# Editing an antibody Fv against a DWNN domain-containing protein

The target was a DWNN domain-containing protein from Bilateria.

Target sequence (residues written without a prefix): MSCVHYKFSSKLNYDTVTFDGLHISLCDLKRQIMAREKLKAADCDLQITNAQTKEEYTDDNALIPKNSSVIVRRIPIGGVKATSKTYVIVQFCISC

Starting Fv (heavy chain H: and light chain L:, each numbered sequentially): VH: EVQLVESGGGLVQPGGSLRLSCAASGFTYSNYRDNWVRQAPGKGLEWVGFIENSPFVSTTEYSTSVKGRFTISRDNSKNTLYLQMNSLRAEDTAVYYCARNVDEDYRQFWGQGTLVTVSS VL: DIQMTQSPSSLSASVGDRVTITCRASSSVEEVHWYQQKPGKAPKLLIYDTSNLQSGVPSRFSGSGSGTDYTLTISSLQPEDFATYYCQQWGIDSATFGQGTKLEIK

The predicted pose of the binder on its target:
Amino acid sequence: MSCVHYKFSSKLNYDTVTFDGLHISLCDLKRQIMAREKLKAADCDLQITNAQTKEEYTDDNALIPKNSSVIVRRIPIGGVKATSKTYVIVQFCISC
Amino acid sequence: EVQLVESGGGLVQPGGSLRLSCAASGFTYSNYRDNWVRQAPGKGLEWVGFIENSPFVSTTEYSTSVKGRFTISRDNSKNTLYLQMNSLRAEDTAVYYCARNVDEDYRQFWGQGTLVTVSS
Amino acid sequence: DIQMTQSPSSLSASVGDRVTITCRASSSVEEVHWYQQKPGKAPKLLIYDTSNLQSGVPSRFSGSGSGTDYTLTISSLQPEDFATYYCQQWGIDSATFGQGTKLEIK
């Protein structure tokens, strides 16, 4: 079993996602974090940053090596004011 | 009994250097973030930088006002946090606090502060 | 660095008043922490993670917000609440404070 360690940017403790193989895709990593944290894709997306390099992972198909540590931020979906715009519910990682 | 104690403050000329220490005792947490925070006389709090340590990764970050001039380090054998300040300027005059955040119960601990005066 | 802008910079109020202090981040943050500082003392954490009261903090203090806009509310001001209040964000690469709000007795 391979793993990736993650924490939210405001927290100090890491939690762990486990998987088979040498890598996990960004899309699958986000899905597993969302499931463990009970977050809904209709409500937010996740910004994932490598904890050592500070580089943000932006391609859903990017492969994250086992034993990586990442920092997670929640990004609200539809962060526009309701007064003049319709909120759009966006499901991320549908194609993975 | 948890305690943070700063030392090493004093008077220094512009362009000079000074190293502050923060001795930590009584902590049993493995994950923590140590901060340096300063407060100029009569002014607000200004974050200087932090060092964050965990079993998997250790990182340092600095405010743009001090990046390149200040360095945060830690000596785990002495449970001591350091702030090395170089190329000091008058605007660096402040009381410098160390503060430790631990994740359990969101506890936060502060030292008493040490005064740094940068003056000709 | 993410900048945190507090409003108002100072405020006069009477015991028993409801007061509200706001904090705006220059870009979206996950949560904000609130501090109280009295003269000659180190800051004291009141509210962490936007809305959670630290142990020993009276229930008249509350926090809320999301994205870039965050609020500290004192529902019924007490004599011991006259102090300076700061917001702070914890980010990946910064942990910046707002400039502070001084709360004075009217």
């Amino acid at each position: 079993m391979s793993c990736v360690h993650y924490k939210f940017s405001s927290k100090l403790n890491y939690d762990t996602v486990t998987f088979d193989g040498l890598h996990i895709s960004l899309c699958d990593l986000k899905r597993q974090i969302m499931a463990r944290e009970k977050l809904k894709a209709a409500d937010c997306d996740l910004q994932i940053t490598n904890a050592q390099t500070k580089e943000e992972y932006t391609d859903d198909n990017a492969l994250i090596p086992k034993n990586s540590s990442v920092i997670v931020r929640r990004i609200p979906i539809g962060g526009v004011k309701a007064t003049s715009k319709t909120y759009v519910i966006v499901q991320f990682c549908i194609s993975c | 009994e948890v305690q943070l104690v700063e030392s090493g403050g004093g008077l220094v000329q512009p362009g000079g250097s000074l190293r502050l220490s923060c001795a930590a005792s009584g902590f049993t947490y493995s994950n923590y973030r140590d901060n340096w925070v300063r407060q100029a006389p009569g002014k607000g709090l200004e974050w200087v930088g932090f060092i964050e340590n965990s079993p998997f990764v250790s990182t340092t970050e600095y405010s743009t006002s001090v990046k390149g001039r200040f360095t945060i380090s830690r000596d785990n054998s002495k449970n001591t946090l350091y702030l090395q300040m170089n190329s000091l300027r008058a605007e660096d005059t402040a009381v410098y606090y160390c503060a430790r955040n631990v994740d359990e119960d969101y506890r936060q601990f502060w030292g008493q502060g040490t005064l740094v005066t940068v003056s000709s | 660095d993410i900048q945190m802008t507090q409003s108002p910079s100072s405020l006069s109020a009477s015991v028993g008043d409801r007061v509200t202090i706001t904090c705006r981040a220059s870009s979206s943050v996950e949560e904000v922490h609130w501090y109280q500082q009295k003269p000659g003392k180190a800051p004291k954490l009141l509210i962490y993670d936007t809305s959670n009261l630290q142990s020993g903090v009276p229930s008249r203090f509350s926090g809320s917000g999301s994205g870039t806009d965050y609020t500290l509310t004192i529902s019924s001001l007490q004599p011991e609440d006259f102090a300076t209040y700061y917001c702070q964000q914890w980010g990946i690469d910064s942990a910046t404070f707002g400039q502070g709000t001084k709360l004075e007795i009217k």

All structures and binding effects here came from computation, and none was measured.

## H:Tyr32→Val, H:Arg33→Trp and L:Ile92→Gln

The first mutant combined H:Tyr32→Val and H:Arg33→Trp in CDR-H1 with L:Ile92→Gln in CDR-L3, and its predicted binding was weaker. In the parent, H:Tyr32 grazed Leu12, H:Arg33 sat near the like-charged Lys7, and L:Ile92 packed against Thr49, Ile71 and Arg73. A polar glutamine may have suited that patch poorly, but the mutant had no reliable pose to check. It was dropped.

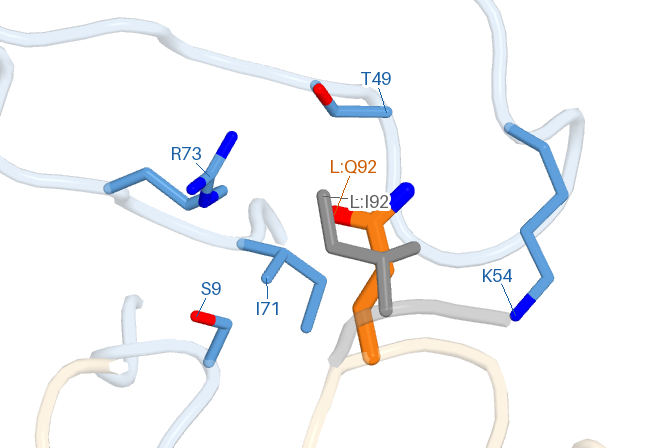
L:Ile92→Gln near Thr49, Ile71 and Arg73, with the old side chain gray, the new one orange and target residues blue. These views use one predicted model apiece and draw its polar contacts as dashes; the description keeps to bonds found in a majority of the models.

## H:Asn31→Arg, H:Phe56→Tyr and L:Ile92→Arg

Together, H:Asn31→Arg, H:Phe56→Tyr and L:Ile92→Arg were predicted to be harmful. H:Asn31 had hydrogen-bonded to Asn13, and H:Phe56 in CDR-H2 had rested against His5 and Tyr14. Arginine at L:92 would bring positive charge close to Arg73, a plausible liability. With no trustworthy placement of the mutant, that remained a guess, and the parent stayed.

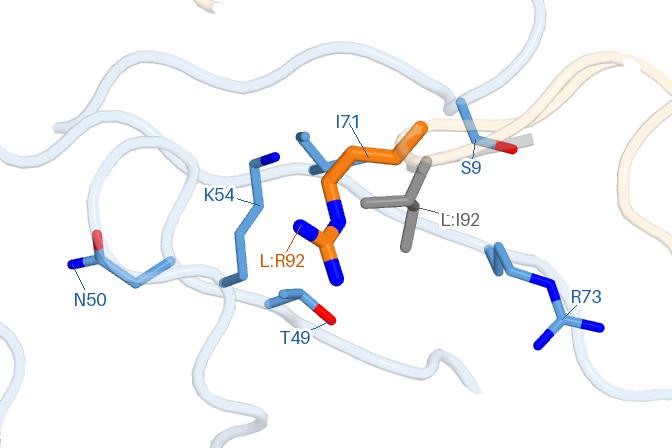
L:Ile92→Arg laid onto the parent's pose, near Thr49, Ile71 and Arg73.

## H:Tyr32→Val

On its own, H:Tyr32→Val left predicted binding about the same. Valine brushed Leu12 just as tyrosine had, so the ring seemed to contribute little. This suggested that the first mutant had suffered mainly from one or both of its other edits. The valine was not kept.

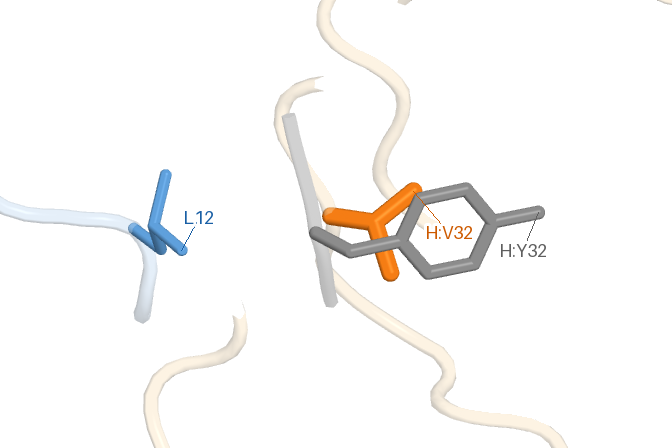
H:Tyr32→Val beside Leu12.

## H:Val57→Ala and L:Glu30→Gln

Pairing H:Val57→Ala with L:Glu30→Gln weakened predicted binding. H:Val57 had packed against Tyr14, Ala51 and Gln52. L:Glu30, in CDR-L1, had lain along Arg73, hydrogen-bonded to Ser9 and the Arg74 backbone, and formed a salt bridge with Arg74. The edits removed nonpolar bulk at one site and charge at the other, but the pose was too uncertain to show which mattered. Both were discarded.

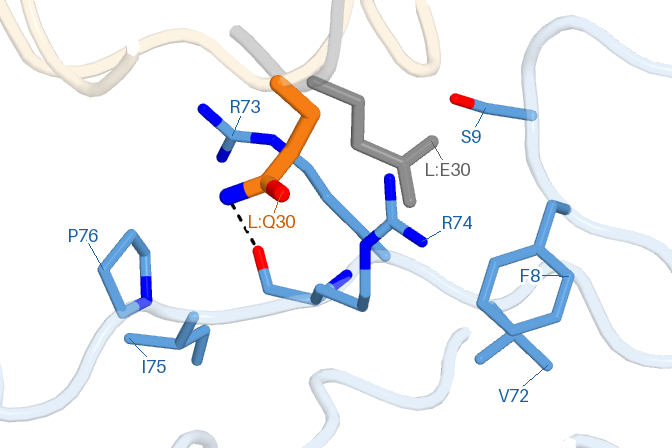
L:Glu30→Gln with Ser9, Arg73 and Arg74 nearby.

## L:Glu30→Trp

L:Glu30→Trp was predicted to be harmless, though no improvement. The glutamate's hydrogen bonds and salt bridge disappeared, and the indole packed against Cys44, Arg74 and Pro76 instead. Elsewhere, H:Val57 lost touch with Tyr14. New packing apparently made up for lost polar contacts, so a negative charge was not essential here. The parent was retained.

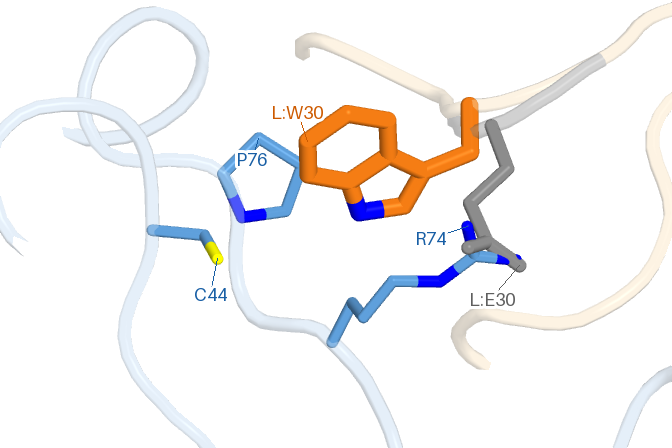
L:Glu30→Trp near Cys44, Arg74 and Pro76, with the parent laid onto the new pose.

## H:Tyr32→Leu, H:Glu52→Thr and H:Val57→Thr

Predicted binding fell with H:Tyr32→Leu, H:Glu52→Thr and H:Val57→Thr. H:Glu52 in CDR-H2 had formed a salt bridge with Lys7, which a short, neutral threonine cannot reproduce. Threonine at H:57 kept valine's shape but put a hydroxyl into a packing site. Either could have hurt, though no dependable pose emerged, and the set was rejected.

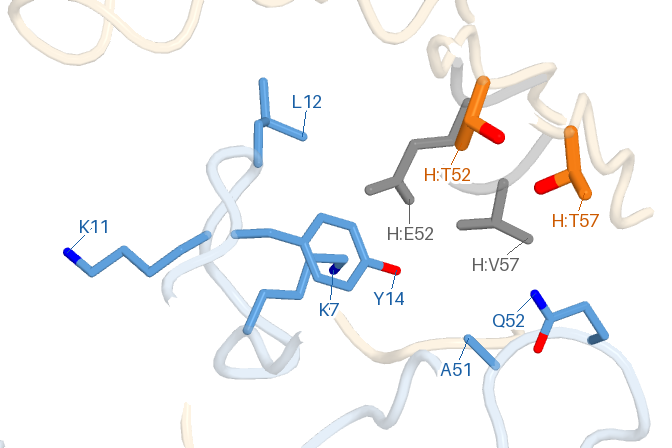
H:Val57→Thr and H:Glu52→Thr laid onto the parent's pose, near Lys7, Tyr14, Ala51 and Gln52.

## H:Val102→Met, L:Ser28→Asp and L:Gly91→Tyr

The mutant carrying H:Val102→Met, L:Ser28→Asp and L:Gly91→Tyr had weaker predicted binding. H:Val102 and L:Gly91 had only skimmed Leu12 and Ser9, respectively, while the backbone of L:Ser28 hydrogen-bonded to Arg73. Larger side chains might have crowded the interface or reshaped a loop. The mutant could not be placed with confidence, so the cause stayed open and the parent stood.

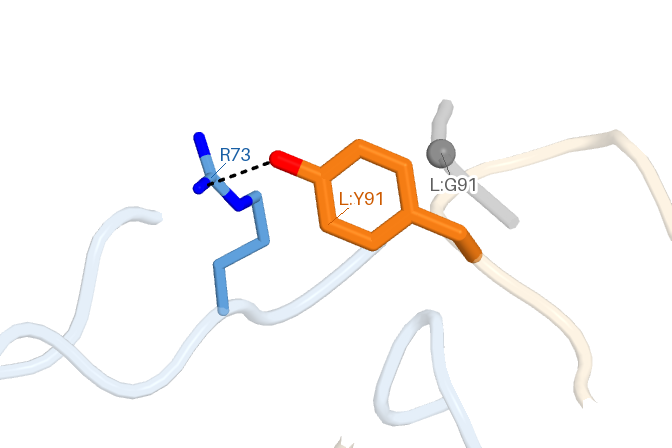
L:Gly91→Tyr shown with Arg73.

## H:Glu52→Trp, L:Glu30→Asp and L:Ile92→Glu

H:Glu52→Trp, L:Glu30→Asp and L:Ile92→Glu were predicted to be harmful as a group. They removed the charge partner of Lys7, shortened the acid reaching toward Arg74, and put a charge where isoleucine had met Ile71. Again there was no credible pose, and none was kept. Every mutant altering H:52 or L:92 had lost ground, though always with other edits present.

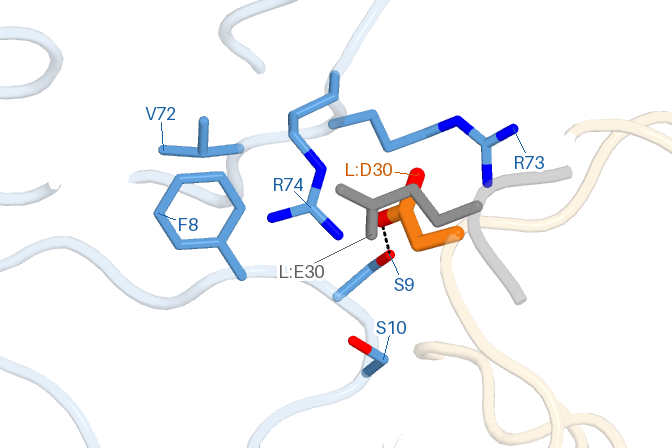
L:Glu30→Asp near Ser9, Ser10, Arg73 and Arg74.

## H:Glu104→Asp

H:Glu104→Asp, in CDR-H3, strengthened predicted binding. The glutamate had made no lasting contact with the target. Aspartate packed against Lys11 and Asn13 and hydrogen-bonded to the backbone of Leu12 and Asn13, as well as to the Asn13 side chain. Its own backbone bonded to Lys11.

The charge was unchanged, so the gain probably came from geometry: with one methylene fewer, the carboxylate could settle against this target loop with less flexibility to give up. Although H:Val57 lost its Tyr14 contact, this mutant became the parent.

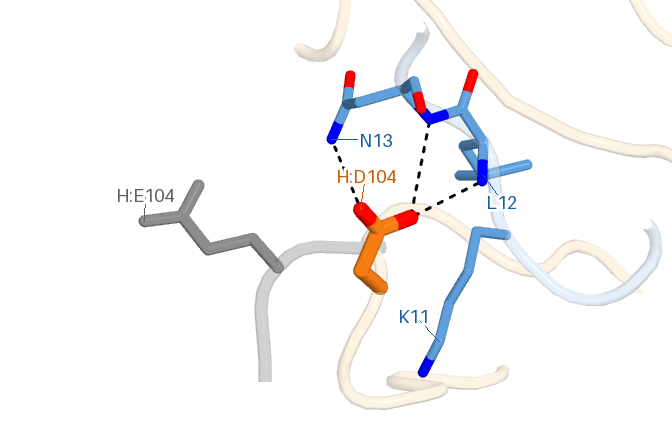
H:Glu104→Asp beside Lys11, Leu12 and Asn13, with the previous parent laid onto the new pose.

## H:Phe56→Ala and H:Tyr106→Leu

With H:Phe56→Ala and H:Tyr106→Leu, predicted binding was weaker. Alanine lost the packing on His5 and Tyr14, although neighboring H:Pro55 picked up those contacts. H:Tyr106 in CDR-H3 had packed against and hydrogen-bonded to Ser10, whereas leucine, lacking a hydroxyl, only brushed Ser10 and Leu12. The contact of H:Val57 with Ala51 and the bond from L:Glu31 to Ser10 also went. Either edit could have been responsible, and neither was carried forward.

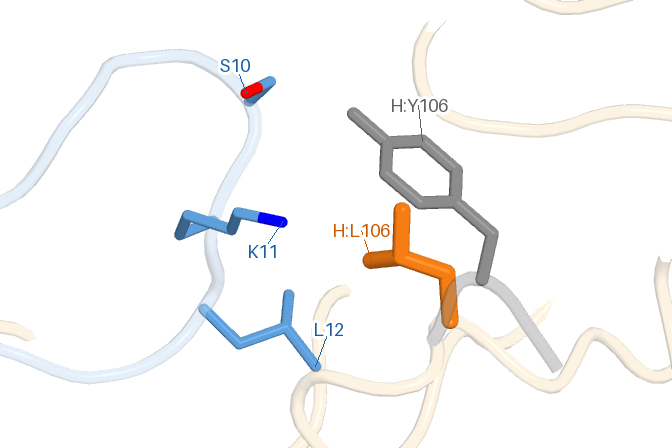
H:Tyr106→Leu near Ser10, Lys11 and Leu12.

## H:Asp104→Glu and H:Tyr106→His

Combining the reversion H:Asp104→Glu with H:Tyr106→His was predicted to be harmful. Neither new residue held a stable contact, so the H:104 network and the H:106 bonds to Ser10 both vanished. H:Asp103 engaged Asn13 instead, apparently without making up the loss. Given the earlier single edit, the reversion could have been explanation enough, leaving the histidine's effect unknown. The parent stayed.

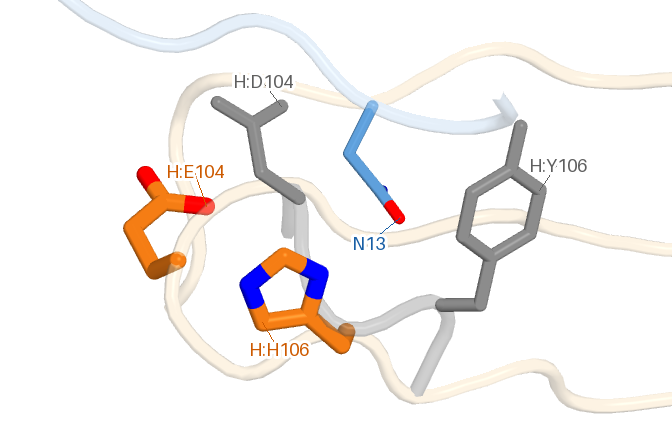
H:Asp104→Glu and H:Tyr106→His with Asn13, the parent laid onto the new pose.

## H:Arg33→Lys and H:Phe56→Gly

Weaker predicted binding followed H:Arg33→Lys and H:Phe56→Gly. Lysine behaved like the parent's arginine, bonding to the Ser9 backbone while keeping a positive charge near Lys7. Glycine gave up His5 and Tyr14, and H:Pro55 recovered only Tyr14. H:Asp104 also lost some hydrogen bonds. The missing side chain at H:56 looked the likelier cause, though it was not tested alone. The pair was dropped.

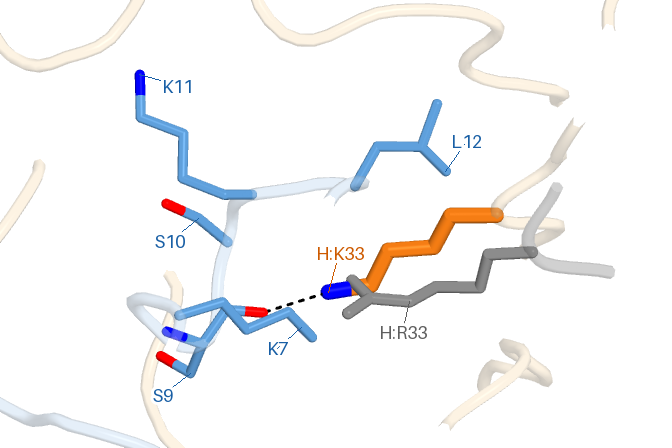
H:Arg33→Lys near Lys7, Ser9 and Leu12.

## H:Gln108→Glu and L:Gly91→Asp

H:Gln108→Glu together with L:Gly91→Asp was predicted to be helpful. H:108 made no persistent target contact before or after, while L:Asp91 in CDR-L3 packed against Ser9, which glycine had hardly reached. H:Glu52 and H:Asp104 gained packing on Leu12, and L:Glu30 bonded to Ser10. Some contacts were lost, including the H:Arg33 bond to Ser9 and the H:Asp104 backbone bond to Lys11.

Both edits added negative charge, which may have suited a site rich in lysine and arginine, but their shares could not be separated. Both entered the parent.

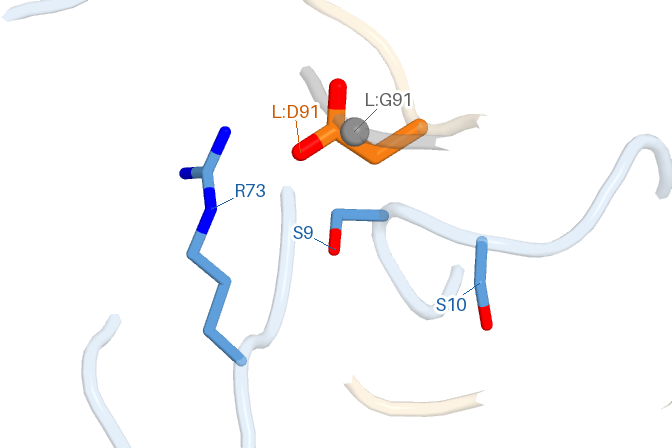
L:Gly91→Asp near Ser9, Ser10 and Arg73, with the previous parent laid onto the new pose.

## L:Asp93→Asn

L:Asp93→Asn made little difference to predicted binding. Neutralizing this CDR-L3 residue removed its salt bridge with Arg73 and left only a glancing contact with Lys54. Meanwhile, L:Ser28 and L:Glu30 engaged Arg73, and L:Glu31 formed a salt bridge with Arg74. CDR-L1 seemed able to compensate. The aspartate was retained.

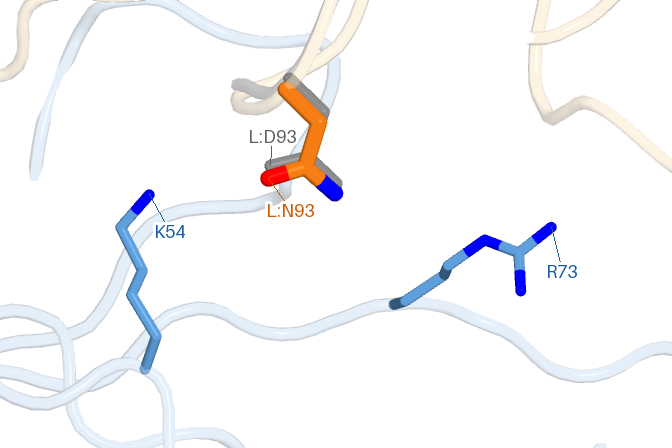
L:Asp93→Asn with Lys54 and Arg73.

## H:Pro55→Thr, H:Phe56→Pro and H:Tyr106→His

Predicted binding grew stronger with H:Pro55→Thr, H:Phe56→Pro and H:Tyr106→His. H:Pro56 preserved the packing on His5 and Tyr14, so that contact did not need an aromatic ring. H:Thr55 grazed Tyr14, where the old proline had no regular contact. H:His106 stayed clear of the target, but the tyrosine in this parent had only brushed Ser10.

H:Asp104 regained its backbone bond to Lys11 while losing the one to the Asn13 side chain. L:Trp90 gained packing on Ser10, and H:Glu52 left Leu12. Shifting the proline may have shaped CDR-H2 more favorably, though the contacts did not clearly explain the gain. All three edits were carried forward.

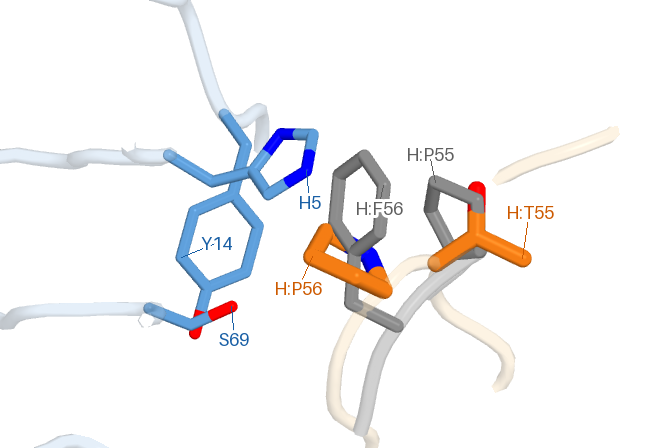
H:Phe56→Pro and H:Pro55→Thr near His5, Tyr14 and Ser69.

## H:Val57→Leu

H:Val57→Leu was predicted to be neutral. Leucine packed against Ala51 and Gln52 as valine had, so the site accepted extra bulk without apparent reward. A new salt bridge between L:Asp93 and Lys54 brought no evident benefit either. Valine stayed.

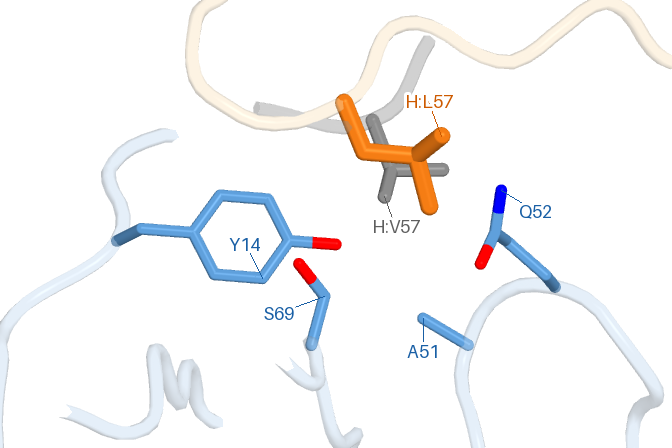
H:Val57→Leu near Tyr14, Ala51 and Gln52.

## H:Tyr32→Arg, H:Pro56→Ile and H:Asp104→Asn

The set of H:Tyr32→Arg, H:Pro56→Ile and H:Asp104→Asn gave weaker predicted binding. Arginine still only grazed Leu12, and isoleucine still packed on His5 and Tyr14, but H:Val57 lost Ala51 and Gln52. Asparagine kept most of the aspartate's contacts, apart from the backbone bond to Lys11. A shifted CDR-H2 or a more positive binder could each have accounted for the drop. The parent was kept.

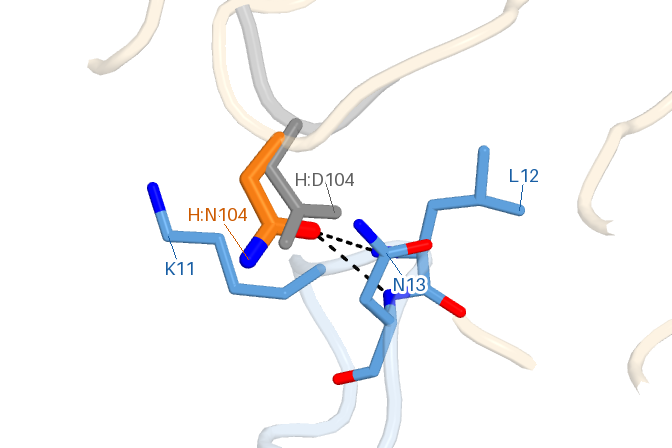
H:Asp104→Asn beside Lys11, Leu12 and Asn13.

## The resulting design

The best design carried H:Pro55→Thr, H:Phe56→Pro, H:Glu104→Asp, H:Tyr106→His, H:Gln108→Glu and L:Gly91→Asp. Its predicted binding was far stronger than that of the starting Fv, and its interface was modelled with moderate confidence.

Final sequence: VH: EVQLVESGGGLVQPGGSLRLSCAASGFTYSNYRDNWVRQAPGKGLEWVGFIENSTPVSTTEYSTSVKGRFTISRDNSKNTLYLQMNSLRAEDTAVYYCARNVDDDHREFWGQGTLVTVSS VL: DIQMTQSPSSLSASVGDRVTITCRASSSVEEVHWYQQKPGKAPKLLIYDTSNLQSGVPSRFSGSGSGTDYTLTISSLQPEDFATYYCQQWDIDSATFGQGTKLEIK

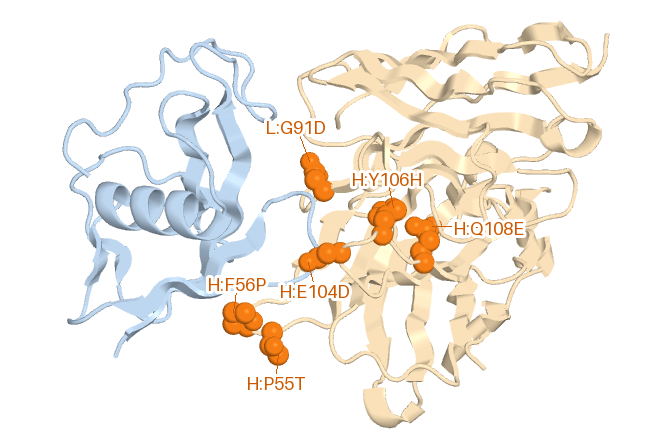
The whole final complex, with the target pale blue, the binder pale orange and side chains that differ from the start as orange spheres.

## What this target wants from a binder

The predictions favored a close fit to the target's Ser9 to Asn13 loop. The clearest preference was for a short acid at H:104, where aspartate bonded to the loop's backbone and glutamate did not engage. H:Asn31, L:Trp90, L:Asp91 and L:Ile92 also held this loop, with the isoleucine packing on Ile71 as well.

Around it, the favored design met basic residues with acids: H:Glu52 at Lys7, L:Asp49 at Lys11, framework H:Glu61 at Lys54 and L:Asp93 at Arg73. Not every acid was needed, since L:Asp93 and L:Glu30 could each be replaced at no clear predicted cost. CDR-H2 supplied nonpolar packing, with proline at H:56 against His5 and Tyr14, and valine or leucine at H:57 against Ala51 and Gln52.

The predictions argued against lengthening H:Asp104 to glutamate. More tentatively, because these edits came only in combinations, they disfavored alanine or glycine at H:56, alanine or threonine at H:57, removing the acid at H:52, and polar or charged side chains at L:92.